# Mutating an antibody Fv against a Bacillus heme-degrading monooxygenase

This site on a Bacillus heme-degrading monooxygenase posed a problem of mixed chemistry. Its helices, strands and loops placed aromatic and aliphatic side chains beside lysines, asparagines and exposed backbone, so an antibody had to cover nonpolar surface without leaving polar groups short of partners. All structures and binding effects described here were computed, not measured.

Target sequence: MIIVNNQVRVEKGSADHLVKRFNKQGQVEFMEGFLGMEVWVTQQTTDYDEVTIHTRWNRKEDFVNWTKSQAFGDAHAHGKAKPEGLLKNKITYYEVQVTRPALQKKKA

Starting antibody Fv: VH: EVQLVESGGGLVQPGGSLRLSCAASGFTISSYIMSWVRQAPGKGLEWVSVIWPEGNTNYADSVKGRFTISRHNSKNTLYLQMNSLRAEDTAVYYCARDEPPDDVWGQGTTVTVSS VL: DIVMTQSPSFLSASVGDRVTITCRASQGGLYLFVAWYQQKPGKAPKLLIYANVFLRSGVPSRFSGSGSGTEFTLTISSLQPEDFATYYCQQYYYPRSYTFGQGTKLEIK

The two are predicted to dock like this:
């Protein structure tokens, strides 16, 4: 399993616009190997807002195939590739080594 | 094994037309993103056109309106129809499969537009 | 279209040197990806790196890619005689294009 984080720095006050963009189902949910998406807002920044677009995939090839797909191109058309107030971003890949899922205690 | 073989290059006068072909073997062409890339003599690589499995296409600004990418699925062949040719279109034209895990390139076919 | 600018345009180096080639995009976006290609005279290009950092299968581990946003780097950690070639970066997506950098010719000193 691979995680792809796109850590996006935007002008202060602009995080809500970017978060709202992802608060709807898109086409990525139907892509082969997609395991989920979360959007994180970094707390306690002072001079900018920071939003992380977190996605999980079975394999790195599944993520790359999405970035080359029609679905990706359609989602980023009409100026959506460069959101308003974008300062910079960093894409980082993580290979998941260990997962410890939550368990429920059995009640006596 | 996976191969791409370009053909149809040649000498053509400005304003003329030419159709390039790219025969694919070892894979089904309609299942992959396919593109044309050209390289003028002594120059760098220039992307020309792309076709997606769904049939959508896109073109570089320099060829938009003059060139058309297409494919014939039963022949497993990619095409580039080039109209209104100009001296600047003189290049080696490569056909490429540009999806992971491995890109595949042909050896290229040469188009010369003589003024 | 986005312009990809490589530096340097020409590089002369010795076997064993660490070599760095930089590619800069004229504008950024949420997702801007770079592939790196090697081309030897008279031959078609060969993919080395995709999605900024991933090494194509069969490419020697001395090749690595890094960067995101608008600045991307190809590094050869210890130059070998067979690495004498021209290198191209290629951006993927903006908007749905595949623009190449102008190339970097690497010559063995």
């Amino acid at each position: 399993m691979i995680i792809v984080n796109n850590q996006v720095r935007v002008e202060k006050g602009s995080a809500d616009h970017l978060v709202k963009r992802f608060n709807k189902q898109g086409q990525v949910e139907f892509m082969e190997g997609f395991l989920g998406m979360e959007v994180w807002v970094t707390q306690q920044t002072t001079d900018y807002d920071e939003v992380t677009i977190h996605t999980r995939w079975n394999r790195k090839e599944d993520f790359v195939n999405w970035t080359k797909s029609q679905a990706f191109g359609d989602a980023h058309a009409h100026g959506k590739a460069k959101p308003e107030g974008l300062l910079k971003n960093k894409i980082t890949y993580y290979e998941v080594q260990v997962t410890r899922p939550a368990l429920q205690k059995k009640k006596a | 094994e996976v191969q791409l073989v370009e053909s149809g290059g040649g000498l053509v006068q400005p304003g003329g037309s030419l159709r390039l072909s790219c025969a694919a073997s070892g894979f089904t062409i309609s299942s992959y993103i396919m593109s044309w890339v050209r390289q003028a003599p002594g120059k760098g690589l220039e992307w020309v056109s792309v076709i997606w499995p769904e049939g959508n296409t896109n073109y570089a600004d320099s060829v938009k309106g003059r060139f058309t990418i297409s494919r014939h699925n039963s022949k497993n062949t990619l095409y580039l129809q080039m109209n209104s040719l100009r001296a600047e279109d003189t290049a080696v034209y490569y056909c490429a499969r540009d999806e992971p895990p491995d890109d595949v390139w042909g050896q290229g076919t040469t188009v010369t537009v003589s003024s | 279209d986005i312009v990809m600018t490589q530096s340097p345009s020409f590089l002369s180096a010795s076997v064993g040197d660490r070599v760095t080639i930089t590619c800069r995009a004229s504008q950024g976006g949420l997702y801007l990806f770079v592939a790196w290609y090697q081309q030897k005279p008279g031959k078609a290009p060969k993919l080395l790196i995709y999605a900024n950092v991933f090494l194509r299968s069969g490419v020697p581990s001395r090749f690595s890619g890094s960067g995101s946003g608008t600045e991307f780097t190809l590094t050869i950690s210890s130059l070998q005689p067979e690495d004498f070639a021209t290198y191209y970066c290629q951006q993927y997506y903006y908007p749905r294009s595949y623009t190449f950098g102008q190339g970097t010719k690497l010559e063995i000193k």

Residues are numbered sequentially along each chain, not by an antibody convention. Each variant was made from, and compared with, the template, meaning the best design up to that point.

1. The first variant combined light L30->S and light F54->I. L30, in CDR-L1, had packed against target V8 and P83 while its backbone hydrogen-bonded to N6, A81 and N89. F54, in CDR-L2, had rested on target I2, K60 and Y93. Predicted affinity was much lower, and the pair was discarded. The variant could not be placed reliably on the target, perhaps because two nonpolar contacts had shrunk at once.

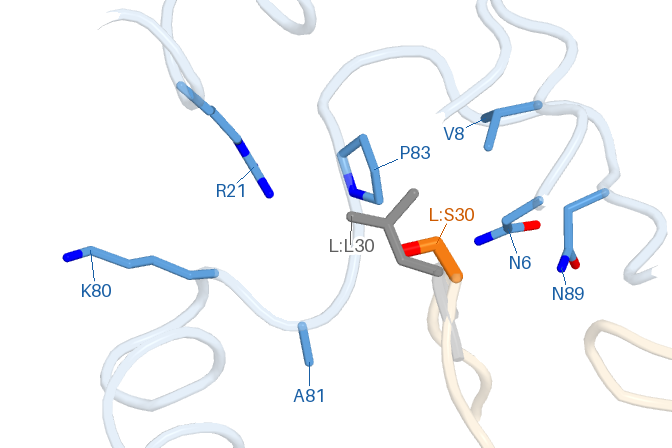
Light L30->S near target N6, V8, A81, P83 and N89, with the old side chain gray, the new one orange and target residues blue. Throughout, dashed lines are the polar contacts of just the one model drawn; the text counts only contacts that most of the models share.

2. Heavy E54->T changed a CDR-H2 residue that grazed target Q70, and light L30->N replaced the leucine lying on target V8 and P83. The result was a predicted loss, so the template stood. T54 packed on Q70. N30 kept P83 and the backbone bonds to N6 and A81, but lost V8 and N89. An amide may suit this nonpolar spot poorly, although the two mutations were not separated.

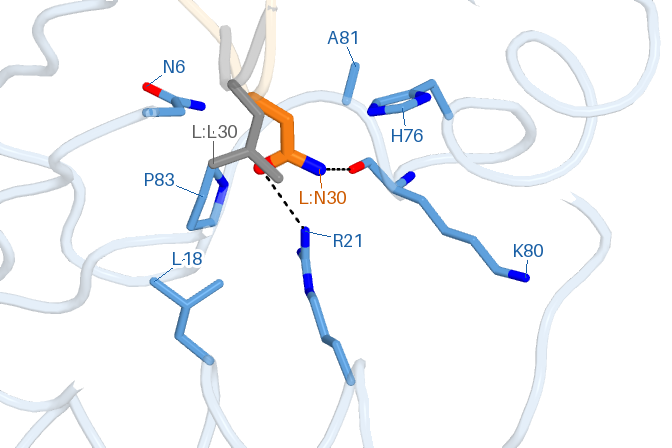
Light L30->N with target N6, H76, A81 and P83.

3. Light P95->G removed a CDR-L3 proline that had no consistent contact with the target. Predicted affinity was essentially unchanged, and the mutation was not kept. Glycine made no lasting contact either, suggesting that the proline ring mattered little here.

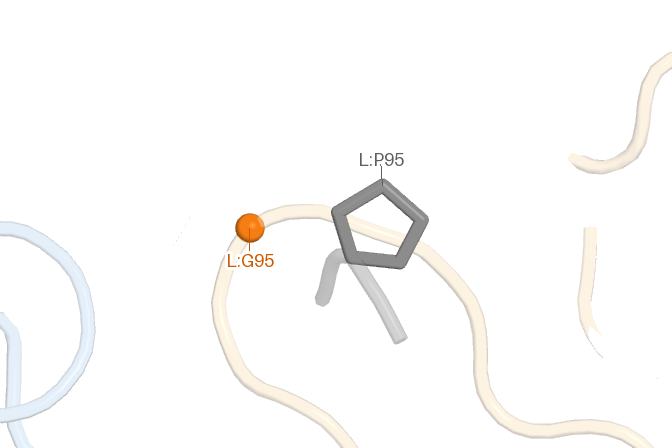
Light P95->G, with the old binder laid onto the new pose and no target residue near enough to draw.

4. Heavy D98->Q came with light Y31->S. The backbone of D98, in CDR-H3, had hydrogen-bonded to target K68, and Y31 had nestled among target N6, W66, F72, H76 and I91. The pair was predicted to destabilize the complex severely and was dropped. No dependable binding geometry emerged. Serine could hardly fill the ring's space, and glutamine removed a negative charge near a lysine, so either could have contributed.

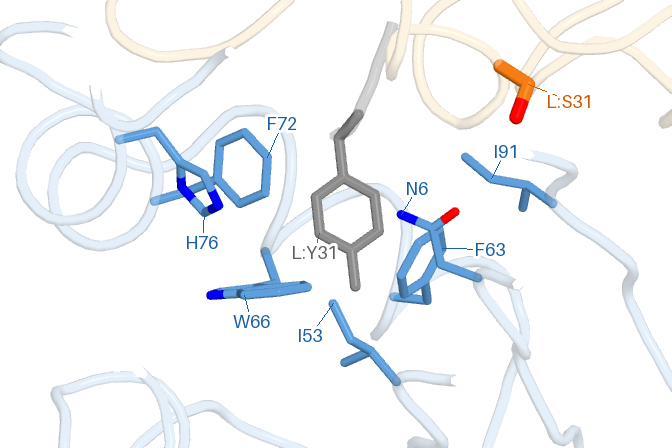
Light Y31->S among target N6, W66, F72, H76 and I91, with the variant laid onto the earlier design's pose.

5. Light G28->K added a long, charged side chain where CDR-L1 only brushed target K82. The variant was about as good a predicted binder as the template, which remained in place. K28 hydrogen-bonded to the backbone of target L87. A bond at the rim may do little more than replace one to water.

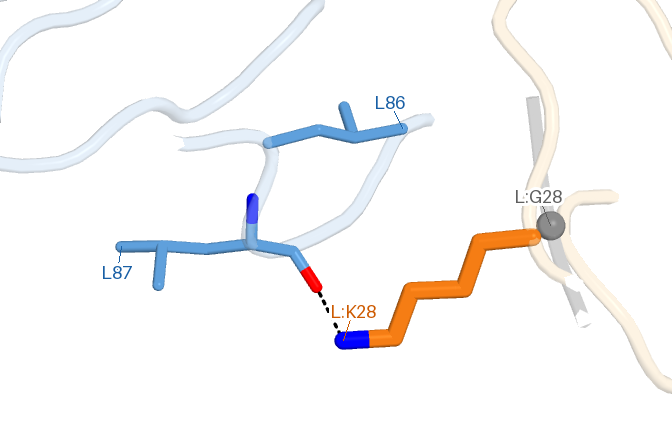
Light G28->K beside target L86 and L87.

6. Light G29->H and light F33->Y both enlarged CDR-L1 residues. G29 had lain loosely against target A81, K82, L86 and N89, while F33 had packed on target F63, T67 and I91. This variant was expected to be a weaker binder and was set aside. H29 packed on A81 and K82, and Y33 kept the phenylalanine's partners, but light Y31 lost target N6, W66 and I91. Added bulk at either position may have displaced that neighboring ring.

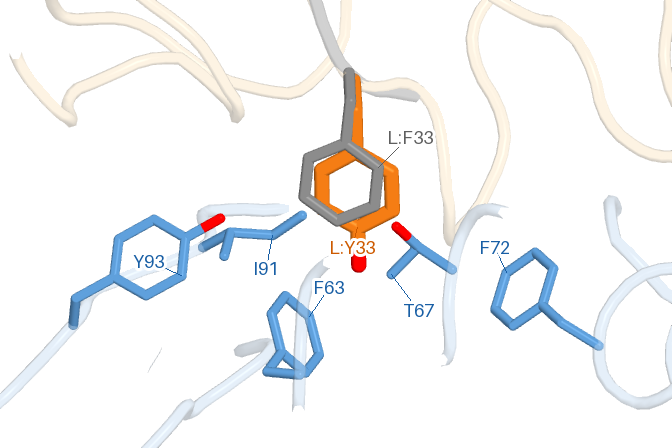
Light F33->Y with target F63, T67 and I91.

7. Light R96->Q neutralized a CDR-L3 arginine that made glancing contact with target Q70 and D74. There was no appreciable predicted gain or loss, and arginine stayed. Q96 had no stable partner, so the charge near D74 had apparently been worth little.

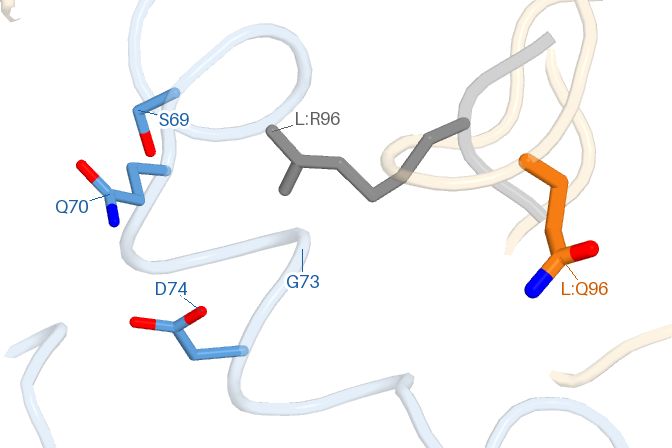
Light R96->Q near target Q70, G73 and D74.

8. Light F54->K was paired with light Y92->F. F54 had covered target I2, K60 and Y93, and Y92, in CDR-L3, had packed on target T67 and K68. A large predicted loss ruled the pair out. The model found no convincing placement for the antibody. One plausible cause was the exchange of an aromatic ring for a positive charge beside K60, though this variant alone could not establish that.

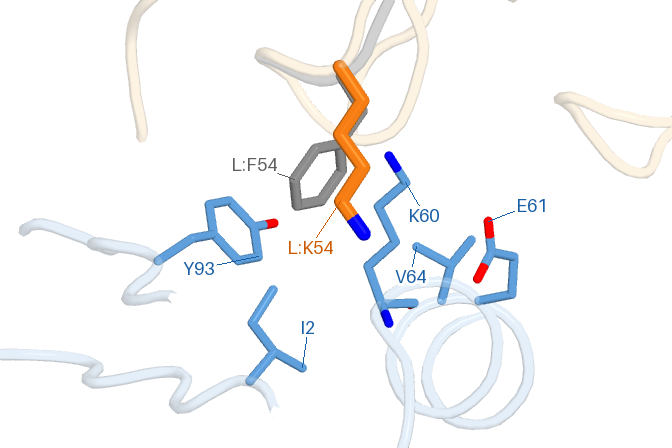
Light F54->K near target I2, K60 and Y93, with the variant laid onto the earlier design's pose.

9. Heavy E99->K reversed the charge of a CDR-H3 residue that skimmed target K68, and light P95->G again replaced the noncontacting proline. Predicted affinity was higher, and both mutations entered the template. K99 lightly touched target N65, G95 had no steady contact, and heavy D98 now packed on K68. Since P95->G alone had been neutral, the gain probably came from K99, at least alongside G95. Removing an acid near a lysine would not obviously help, but it may have let D98 settle against K68.

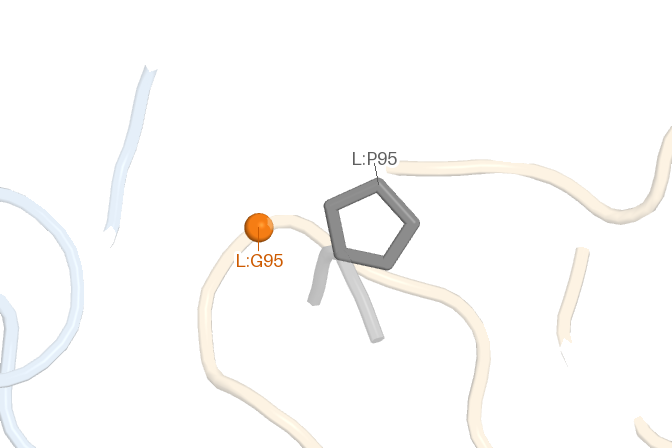
Light P95->G, with the old binder laid onto the new pose and no target residue within drawing range.

10. Light Y92->F was then made alone. In this template, the tyrosine hydrogen-bonded to target T67 and packed on T67 and K68. Predicted affinity held about level, and tyrosine was retained. F92 lost T67 but stayed on K68, suggesting that the hydroxyl was dispensable. This also pointed to F54->K as the likelier problem in variant 8, although the template had since changed.

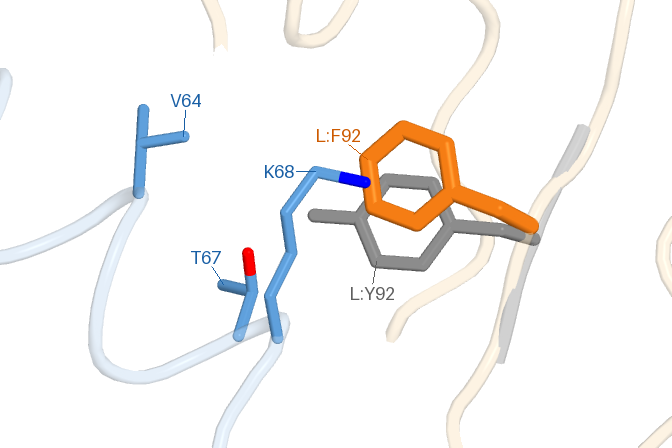
Light Y92->F with target V64, T67 and K68.

11. Light L30->T and light F54->S introduced two small polar residues. L30 by now reached target F22 and I53 as well as V8 and P83, and F54 still lay on target I2, K60 and Y93. The variant was a far poorer predicted binder and went no further. T30 gained L86 but lost F22, I53 and the backbone bond to A81. S54 hydrogen-bonded to K60 but left I2 and Y93. The new contacts apparently could not repay the lost nonpolar packing.

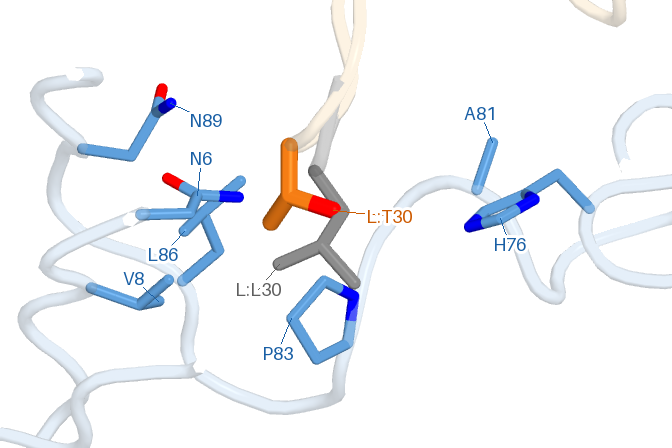
Light L30->T with target N6, V8, A81, P83, L86 and N89.

12. Light V53->T altered a CDR-L2 valine packed on target Y93, while light Y92->R replaced the ring against target T67 and K68. Together they were predicted to destabilize the complex, and neither was adopted. T53 only grazed Y93, and R92 had no persistent contact. Threonine's polarity may have loosened one contact, and repulsion from K68 may have cost the other.

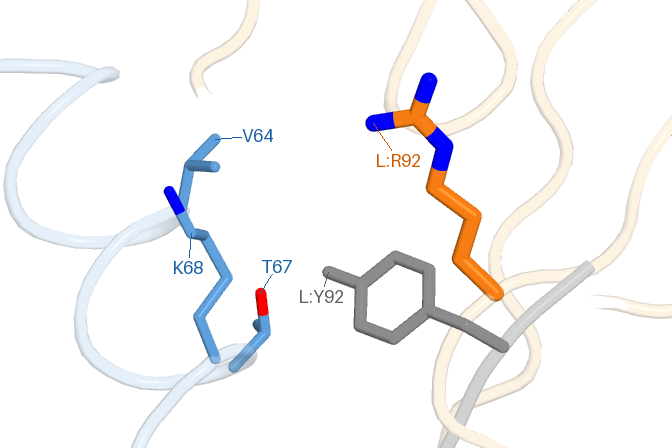
Light Y92->R near target V64, T67 and K68.

13. Light F33->L exchanged the ring on target F63, T67 and I91 for a smaller aliphatic group. The mutation was predicted to stabilize the complex and was carried forward. L33 kept F63 and T67 but gave up I91, and light Y31 likewise lost I91 while gaining F63. Leucine may have eased crowding within CDR-L1, which would also fit the result with tyrosine in variant 6.

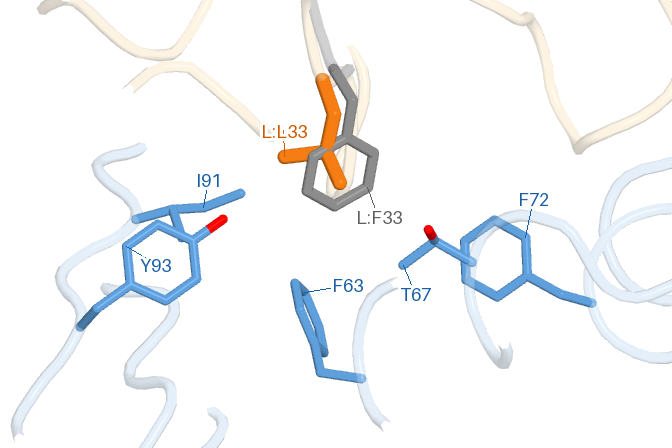
Light F33->L with target F63, T67 and I91.

14. Light G29->Y and light G95->S replaced glycines that had faint contacts, the first with target A81 and N89 and the second with target T67. The predicted effect was neutral, leaving the template as it was. Y29 packed on A81 and K82, and S95 brushed G73. Position 29 seemed to have room for a ring, but the extra contact brought no net benefit in this pairing.

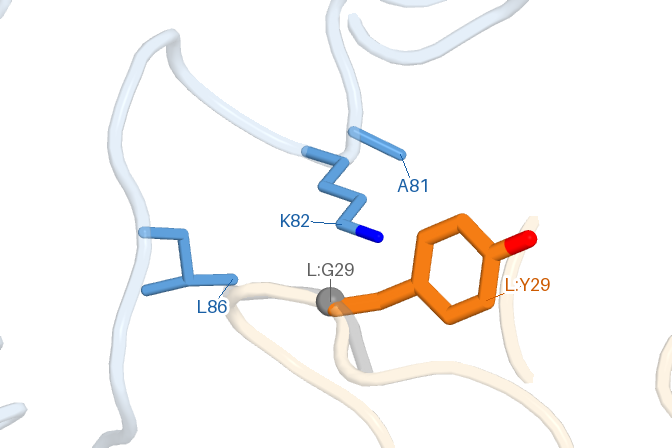
Light G29->Y beside target A81, K82 and L86.

15. Light R96->H shortened a side chain that now packed on target G73. The variant was expected to bind about as well as the template and was not adopted. H96 made no regular contact, which again suggested that this position contributed little.

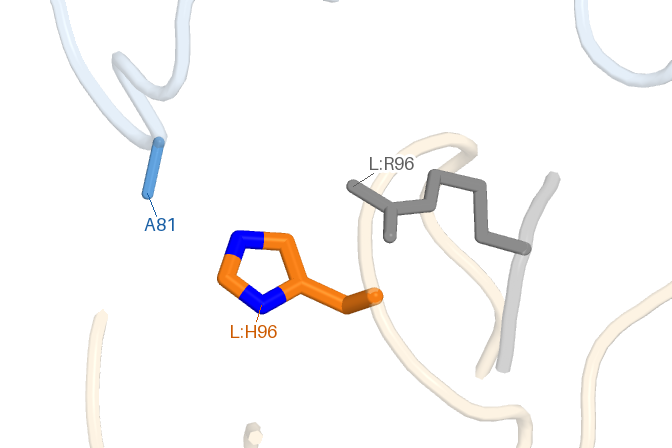
Light R96->H and target A81, with the old binder laid onto the new pose.

16. Heavy I33->Y was combined with light Y94->F. I33, in CDR-H1, had packed on target K68. Y94, in CDR-L3, had touched target G73, H76 and A81 and hydrogen-bonded to the A81 backbone. Predicted affinity fell, and the template was kept. Heavy Y33 packed on K68 and S69 and bonded to the backbone of N65 and S69, whereas F94 kept only its packing on A81. The lost hydroxyl may have outweighed the new bonds, or the larger heavy-chain residue may have carried its own cost.

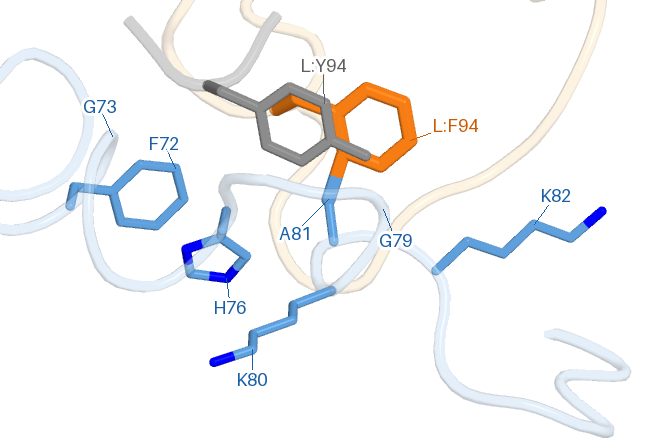
Light Y94->F with target G73, H76 and A81.

17. Heavy W52->Y replaced a CDR-H2 tryptophan hydrogen-bonded to the backbone of target K68, and light G29->L filled out the glycine near target A81 and N89. The pair gave a predicted gain and became part of the template. Y52 only just reached K68, and L29 packed on A81. Light Y94 gained K68, while light L30 lost target F22. The loops may have settled more comfortably, but these mixed changes did not show which mutation helped.

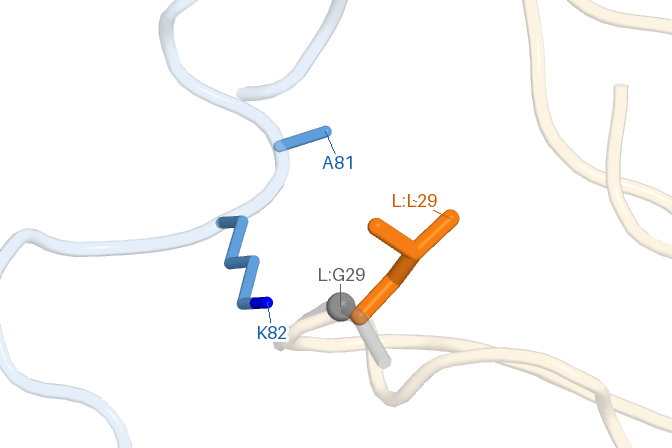
Light G29->L beside target A81 and K82.

18. Light L29->W enlarged the residue on target A81. Light Y93->K replaced a CDR-L3 ring that packed on target F72, H76 and A81 and bonded to the H76 backbone. This was a poorer predicted binder, and both mutations were left out. W29 stayed on A81, but K93 found no steady partner. Light Y31 lost H76, and light L30 lost its backbone bond to A81 while regaining F22; heavy P100 gained target V64. Losing the ring was a plausible cause, though the tryptophan's bulk could also have disturbed CDR-L1.

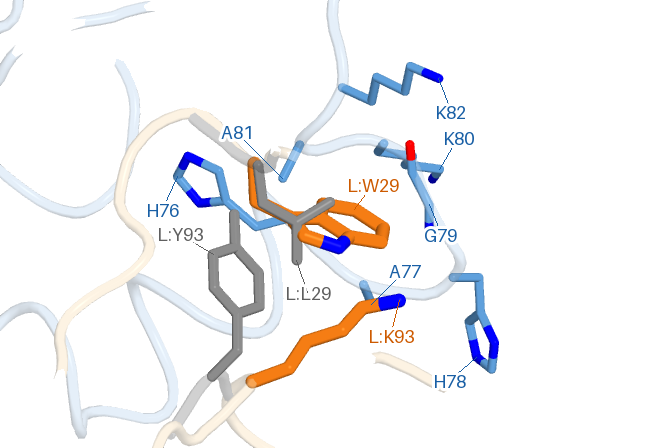
Light L29->W and light Y93->K along the target stretch from H76 to K82.

The best design overall was variant 17, which carried heavy W52->Y and E99->K with light G29->L, F33->L and P95->G. It was expected to be a much stronger binder than the starting antibody, and its interface was modelled with confidence. In that model, heavy D98 formed a salt bridge with target K68, and heavy K99 hydrogen-bonded to target N65.

Final antibody Fv: VH: EVQLVESGGGLVQPGGSLRLSCAASGFTISSYIMSWVRQAPGKGLEWVSVIYPEGNTNYADSVKGRFTISRHNSKNTLYLQMNSLRAEDTAVYYCARDKPPDDVWGQGTTVTVSS VL: DIVMTQSPSFLSASVGDRVTITCRASQGLLYLLVAWYQQKPGKAPKLLIYANVFLRSGVPSRFSGSGSGTEFTLTISSLQPEDFATYYCQQYYYGRSYTFGQGTKLEIK

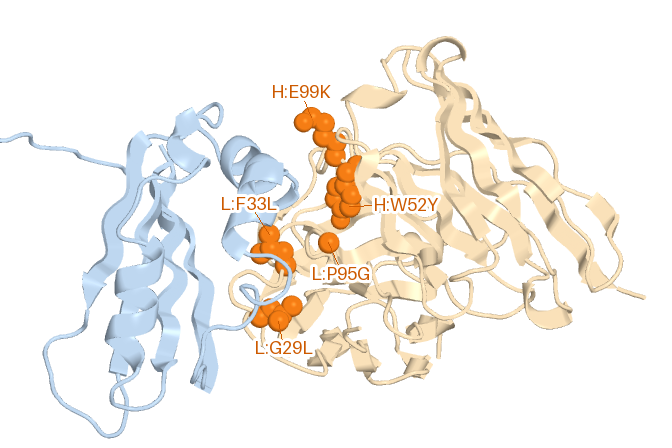
The whole final complex, with the target pale blue, the binder pale orange and side chains that differ from the start as orange spheres.

The predictions favored a binder whose light chain supplied most of the nonpolar packing. They supported leucine at light 30, against target V8, I53 and P83, with its backbone bonded to N6, A81 and N89. They also supported aromatic rings at light 31, among target F63, W66, F72 and H76, and at light 54, over target I2, K60 and Y93. Every variant that replaced one of these three residues was a poorer predicted binder, though each carried a second mutation. At light 33, leucine was preferred to phenylalanine.

Along the target stretch from K68 to A81, the predictions favored a ring at light 92 and, less certainly, tyrosines at light 93 and 94. On the heavy chain they favored keeping D98 beside target K68, with lysine next to it at 99. Light 28, 95 and 96 tolerated the substitutions tried. The changes to avoid, by these predictions, were small or polar replacements for packed nonpolar residues, and positive charges in place of the rings beside target K60 and K68. An added hydrogen bond was not by itself a sign of higher predicted affinity.